User: How does a nanobody grip a largely hydrophobic patch of helices and loops that also carries acidic side chains? The target is a thiosulfate sulfurtransferase from Clostridia, possibly one domain of it.

Target sequence: MVADVNDVRAAIGKEDAAIVDSRMPERFKGLVEPIDFKKGHIPSAVNFSWKENLKENGELKDIEEIKERFSPLKGKKDIIIYCGSGIDATFNFFTLDELGIKARVYIGSFSDWITYEDNEVIVEVC

Starting nanobody: QVQLQESGGGLVQPGGSLRLSCAASGDFLLITKVGWYRQAPGHQRELVAVKTFLGLTTYTESVKGRFTISRDNARKMVYLQMNSLKPEDTAVYYCNAKVRTFSSRSMDEYYYWGQGTQVTVSS

Computed backbone of the complex, before any changes:
Amino acid sequence: MVADVNDVRAAIGKEDAAIVDSRMPERFKGLVEPIDFKKGHIPSAVNFSWKENLKENGELKDIEEIKERFSPLKGKKDIIIYCGSGIDATFNFFTLDELGIKARVYIGSFSDWITYEDNEVIVEVC
Amino acid sequence: QVQLQESGGGLVQPGGSLRLSCAASGDFLLITKVGWYRQAPGHQRELVAVKTFLGLTTYTESVKGRFTISRDNARKMVYLQMNSLKPEDTAVYYCNAKVRTFSSRSMDEYYYWGQGTQVTVSS
Repeated sequence: MVADVNDVRAAIGKEDAAIVDSRMPERFKGLVEPIDFKKGHIPSAVNFSWKENLKENGELKDIEEIKERFSPLKGKKDIIIYCGSGIDATFNFFTLDELGIKARVYIGSFSDWITYEDNEVIVEVC
Repeated sequence: QVQLQESGGGLVQPGGSLRLSCAASGDFLLITKVGWYRQAPGHQRELVAVKTFLGLTTYTESVKGRFTISRDNARKMVYLQMNSLKPEDTAVYYCNAKVRTFSSRSMDEYYYWGQGTQVTVSS
């Protein structure tokens, strides 16, 4: 269940699709970018940080709380999950899979997205 | 590439308790399911307990309320707390881990087993 950059482009702006950014909110908003040469997120993306499934002690939150977090994704016909370039999207994929929510992973993620000159990035307005 | 090593088995009287430990080592990224199985002489290996990625637990009926599976991801450990032990719990106990990951266009699935630890419950 893998998506490429063209699949992501096709999902932008579609009501029955979701593009899920698995990174921390600060990177999503464009406030902090320690790794990539552009900051921000993919257009239409929504932020579901994988670490927000964890308690402060690093243990998983209660499954009902996790279900509620991801409930806005239920009913979407196409869900594409990405992160920076690491494992974060995989964590969210297996979370959604156990919840019965079908999704795909854009493995190249934000780091690949920003290598295309025509690909826009969004920075949050404070 | 993943190795599982059980410990904590032994001889115990009926009504006693034991805590089994399973140490995971080797090259792995994400373990999606952990479990304990047991095999008594002359019987097939049976599921005892499993814990999913999101922490849902399932127990075979004969151990519900007596056994508790847990995991410590930071230490790469899986545990089975066994209370109120009965002679019918006598078996070799095996730790099991399921690894799932992406490759190119597929989800790969790997299962790893420990060597087993003997639990004997007798008066």

Model: It has to cover nonpolar surface while leaving the carboxylates access to water or polar partners. Numbering is sequential along each chain, with no antibody scheme. The binder's CDR2 lies against target I63, F91, F94, T95, E98 and L99, CDR1 meets T90 and F94, and CDR3 extends over F93 toward M1 and V105. All structures and effects here are computed, by comparing predicted interfaces, and none is measured.

User: What does L56F do in CDR2?

Model: It is predicted to be tolerated. Either side chain rests against target I63, so the ring finds no new partner, and binder F53 loses touch with target T95. The parent sequence, which changes only when a mutant improves on it, keeps L56.

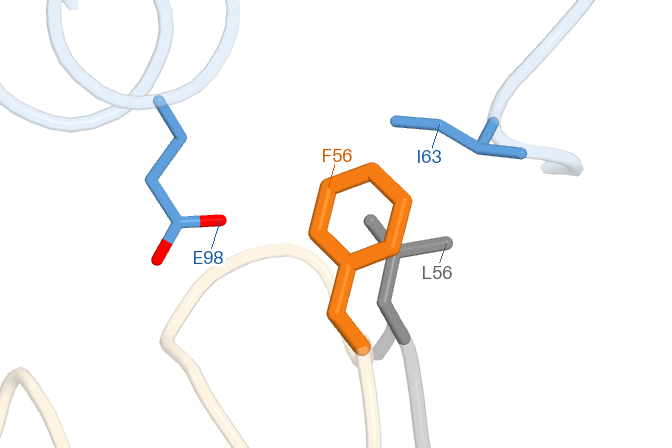
L56F beside target I63 and E98, with the old side chain gray, the new one orange and target residues blue. Here and below, any dashes link polar atoms that lie close in one sampled model; a bond that most other predictions lack is treated as absent in the text.

User: What about L54I/F102L, in CDR2 and CDR3?

Model: This mutant is predicted to bind worse. In the parent sequence, L54 nestles among target I63, T95, E98 and L99, while F102 covers target M1, T90, F93 and V105. Altered branching or the missing ring could spoil the fit, but the mutant cannot be placed reliably enough to tell.

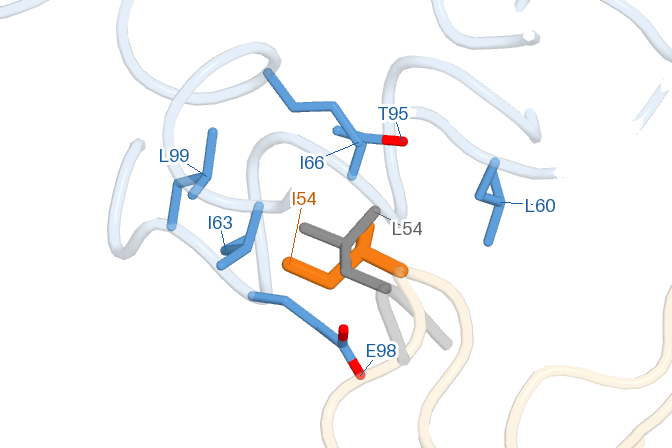
L54I among target I63, T95, E98 and L99.

User: And F53L/R100L, in the same loops?

Model: The pair is predicted to be severely damaging. It removes the F53 ring from target F91, F94 and T95, along with the charge that pairs R100 with target D97. No dependable pose emerges, and the two effects cannot be separated.

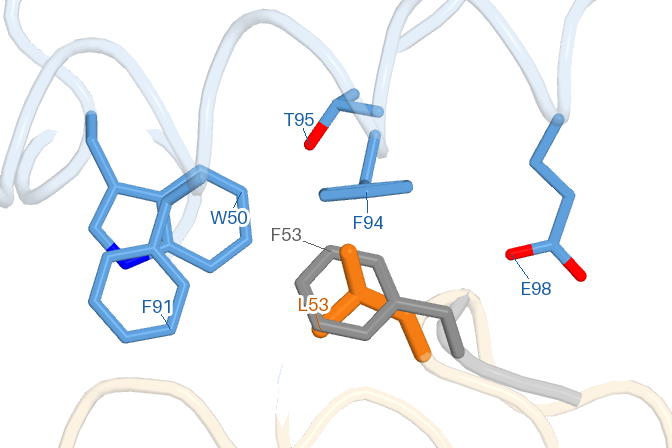
F53L near target F91, F94, T95 and E98.

User: How does F53W/L54Y fare?

Model: It is predicted to bind far worse. Both original residues hydrogen bond to target E98 through their backbone. Bulkier side chains might push the loop out of reach, though the new arrangement is uncertain.

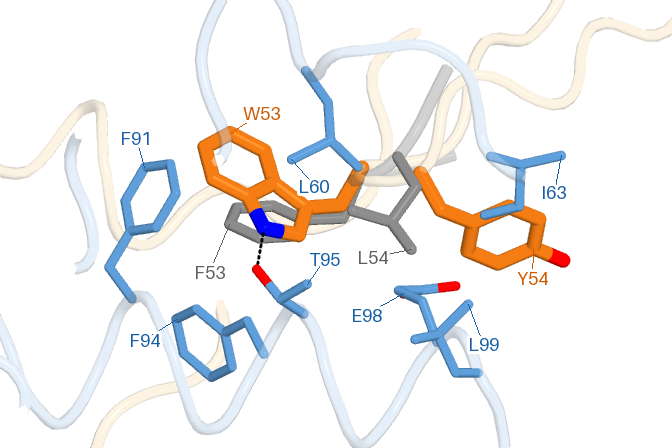
F53W/L54Y with target I63, F91, F94 and E98.

User: And F53M/L54D?

Model: This is predicted to destabilize the complex greatly, leaving no clear binding mode. A flexible chain replaces the ring, and a carboxylate replaces a leucine that sat against target E98 and L99. Charge burial and repulsion are plausible costs.

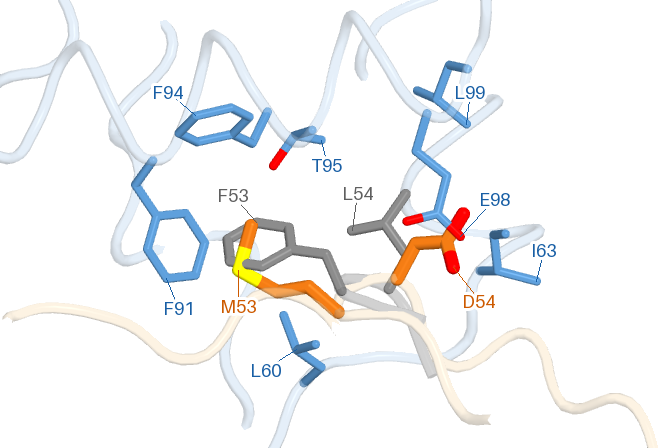
F53M/L54D laid onto the parent sequence's pose, near target F94, E98 and L99.

User: What happens with F53T/F102V?

Model: It is predicted to impair binding severely. Short, branched side chains probably cannot cover what the rings did, around target F91 and F94 on one side and M1 and F93 on the other. The mutant's own contacts are unresolved.

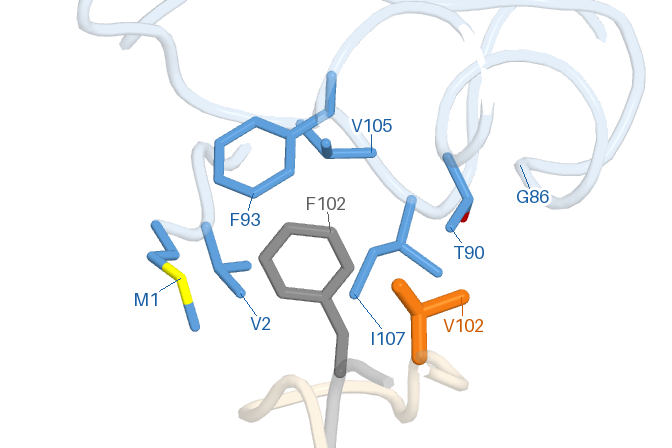
F102V near target M1, T90, F93 and V105.

User: What about F53L/L54F?

Model: The swap is predicted to bind worse. The nanobody shifts: L53 leaves the target's aromatic residues for L60 and E98, while F54 lies among target L60, I63, I66, E98 and L99. Binder positions 52 to 54 lose their hydrogen bonds to target E98. New links, including a salt bridge from binder K51 to target E59, apparently do not compensate.

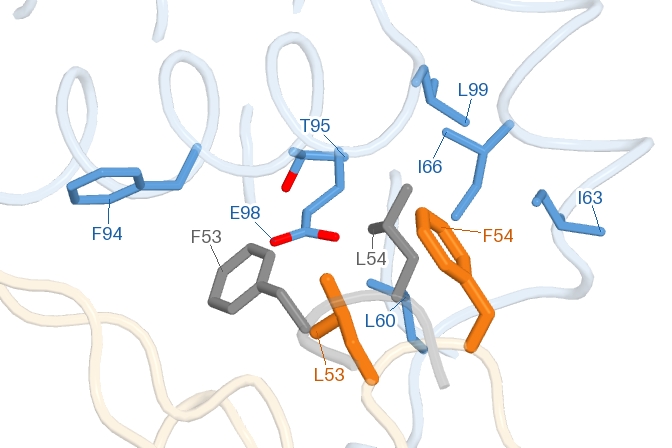
F53L/L54F among target L60, I63, I66 and E98.

User: What does T32F/R100Y do, in CDR1 and CDR3?

Model: It is predicted to be tolerated, and is not carried forward. F32 touches target F94 as threonine did. Y100 keeps target F94, adds F93 and replaces the salt bridge to D97 with a hydrogen bond, suggesting that the charge is dispensable. Elsewhere, binder F53 and M107 lose target T95 and F94, respectively.

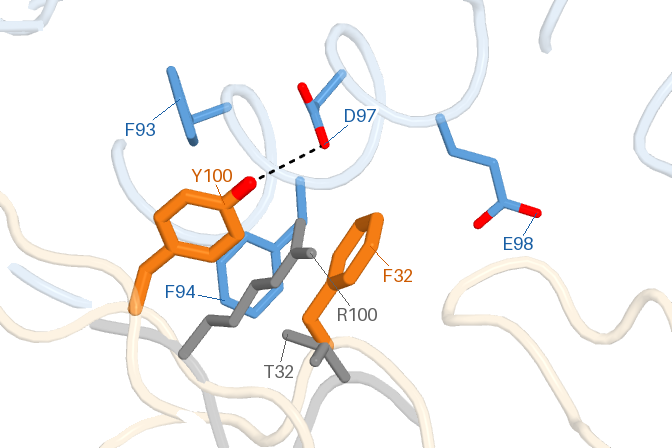
T32F/R100Y beside target F93, F94 and D97.

User: And L30F/L54A, in CDR1 and CDR2?

Model: This mutant is predicted to bind much worse, and its placement is unreliable. Alanine would probably leave a gap where leucine met target I63 and L99, but enlarging binder L30, which lay against target T90, may also contribute.

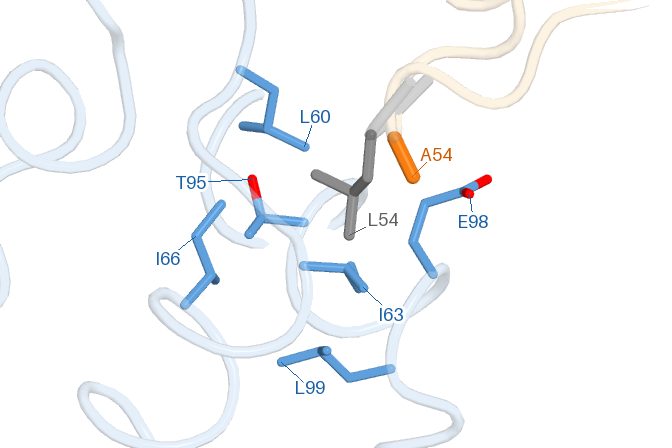
L54A among target I63, T95, E98 and L99.

User: What does F53S do alone?

Model: It is predicted to be highly damaging. This single substitution leaves the nanobody without a convincing pose. A small polar side chain presumably cannot replace the ring's nonpolar contact with target F91, F94 and T95.

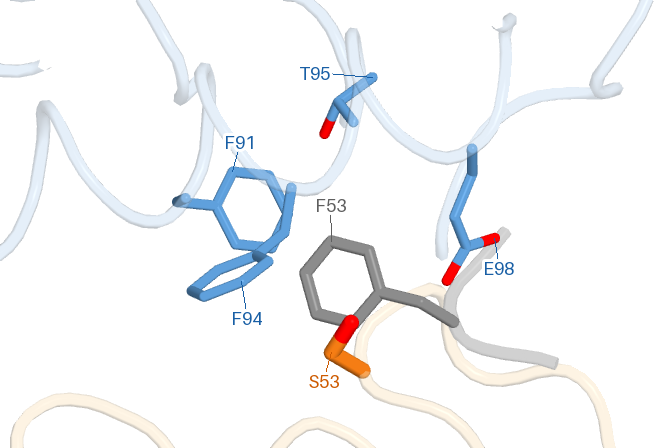
F53S beside target F91, F94, T95 and E98.

User: How about L54N/F102L?

Model: It is predicted to destabilize the complex greatly, with no trustworthy contacts to inspect. L54I/F102L shares the CDR3 substitution and suffers less, which suggests that the hollow by target I63 and L99 prefers a hydrocarbon to an amide. The parent sequence is still the starting one.

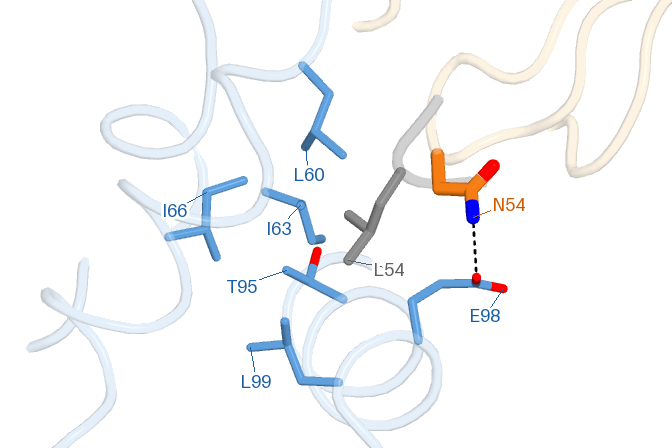
L54N among target I63, T95, E98 and L99.

User: What does L29T do in CDR1?

Model: It is predicted to improve binding, and joins the parent sequence. Leucine only grazed target I87, whereas threonine settles against target F91, perhaps because a shorter side chain lets the loop sit closer. Binder M107 trades target F94 for M1, and binder F53 loses target T95.

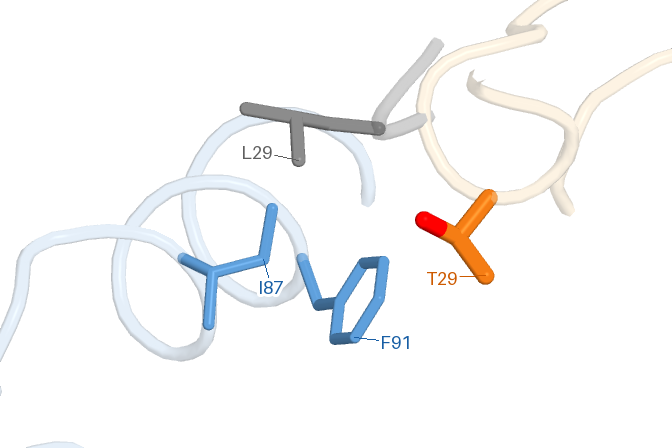
L29T near target I87 and F91, with the old binder laid onto the new pose.

User: And R100F/F102I, both in CDR3?

Model: The pair is predicted to be tolerated, so the parent sequence stays. F100 gives up the salt bridge to target D97 but covers T90 as well as F94. I102 retains only target I107 from the ring's broad footprint. Binder M107 spreads onto target V2, V105 and I107, possibly offsetting that loss.

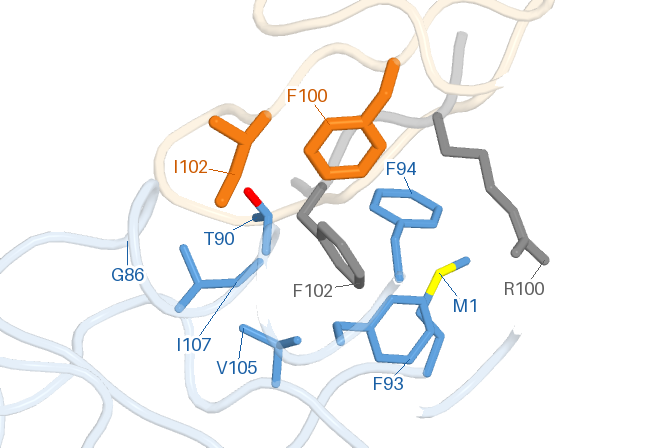
R100F/F102I near target T90, F93, F94 and I107.

User: What about F53L/S103N?

Model: It is predicted to impair binding. L53 keeps the contacts with target F91 and F94 and the backbone bond to E98, while CDR3 position 103 merely brushes target V2 and I107 either way. The contacts do not explain the decline.

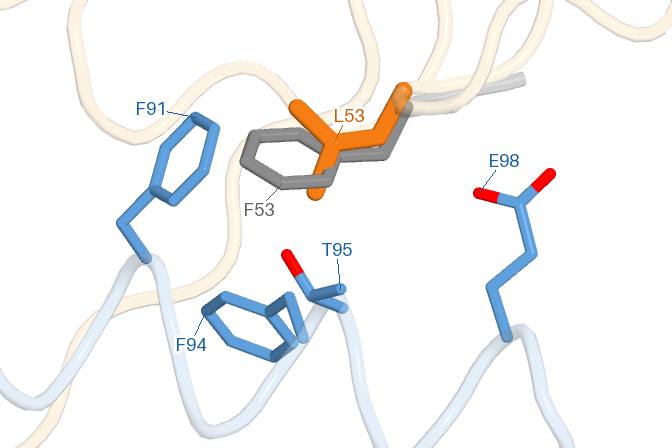
F53L beside target F91, F94, T95 and E98.

User: How does F53Y/R100Y fare?

Model: It is predicted to be advantageous, and both substitutions enter the parent sequence. Y53 exchanges target F91 for T95, keeping F94 and the backbone bond to E98. Y100 forgoes the salt bridge and lies across target T90 and F94, which binder M107 now also reaches. Binder F102 leaves target T90, F93 and V105 and gains I87. Fuller coverage around target F94 may help, but neither tyrosine can be credited alone.

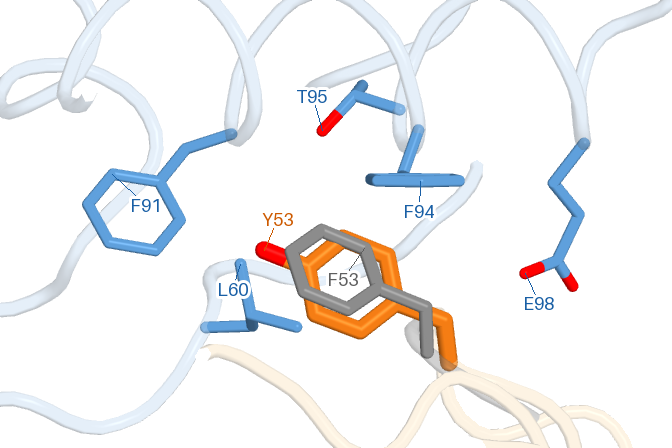
F53Y near target F91, F94, T95 and E98.

User: What happens with L30H/Y100Q?

Model: This mutant is predicted to bind worse and is set aside. H30 keeps target F94 but trades F91 for I87. Q100 keeps target F94 but loses T90, and binder M107 loses both. The more polar side chains may suit this oily surface less well.

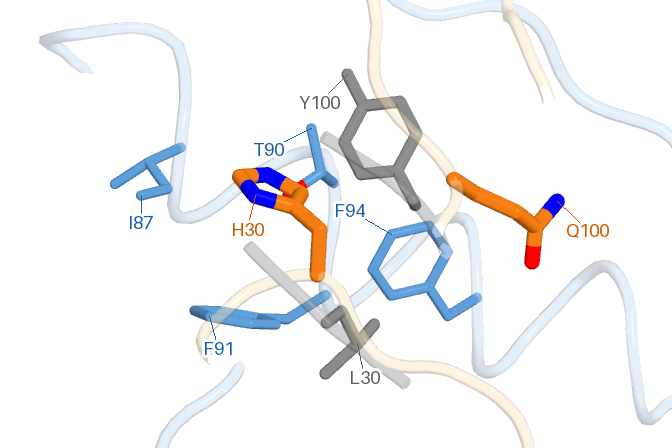
L30H/Y100Q beside target I87, T90, F91 and F94.

User: And V34M/L56Q, in CDR1 and CDR2?

Model: The pair is predicted to stabilize the complex, and both are kept. By now L56 only skims target E98, whereas Q56 hydrogen bonds to it and leans on target I63. An amide on a nonpolar stem plausibly suits that mixed spot. Position 34 has no steady target contact before or after, though it could act indirectly. Binder T29 regains target F91, while Y53 loses target F94, T95 and its backbone bond to E98.

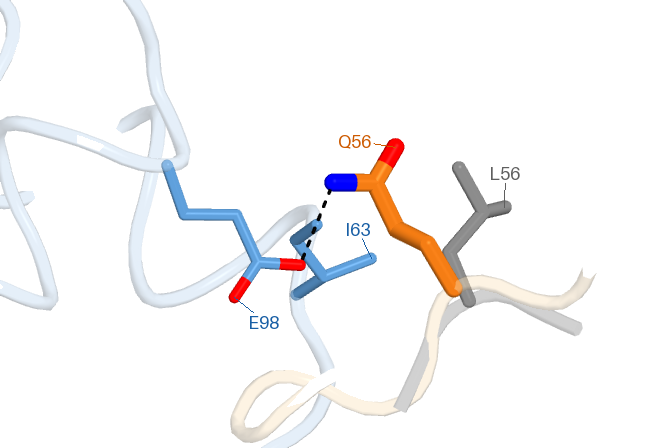
L56Q beside target I63 and E98.

User: Which design comes out best overall?

Model: L29T/V34M/F53Y/L56Q/R100Y, which is predicted to bind far better than the start and has a confidently modelled interface.

Its sequence: QVQLQESGGGLVQPGGSLRLSCAASGDFTLITKMGWYRQAPGHQRELVAVKTYLGQTTYTESVKGRFTISRDNARKMVYLQMNSLKPEDTAVYYCNAKVYTFSSRSMDEYYYWGQGTQVTVSS

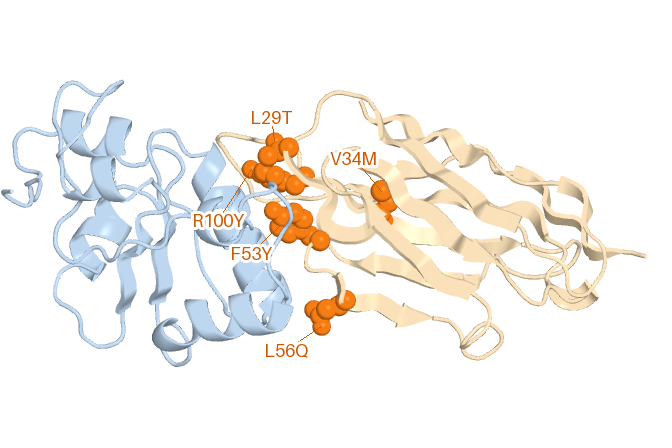
The whole final complex, with the target pale blue, the binder pale orange and side chains that differ from the start as orange spheres.

User: So what does this target want from a binder?

Model: The predictions favor nonpolar cover over target T90, F91 and F94, together with hydrogen bonds to target E98. Binder L30, T32, Y100 and M107 supply much of that cover, helped by a compact threonine at 29. Position 100 can be aromatic and needs no positive charge. F102 extends the interface toward target I87 and I107, although isoleucine is tolerated there alongside R100F.

In CDR2, they favor leucine at 54, filling the hollow by target L60, I63 and L99 while its backbone joins binder T52 and Q56 in bonding to target E98. Position 53 does best with phenylalanine or tyrosine, even though Y53 ends up touching only target L60. The predictions argue most directly against serine at 53. Other replacements tried there, every replacement tried at 54, and L30H/Y100Q also look worth avoiding, with the caution that this evidence comes from paired substitutions.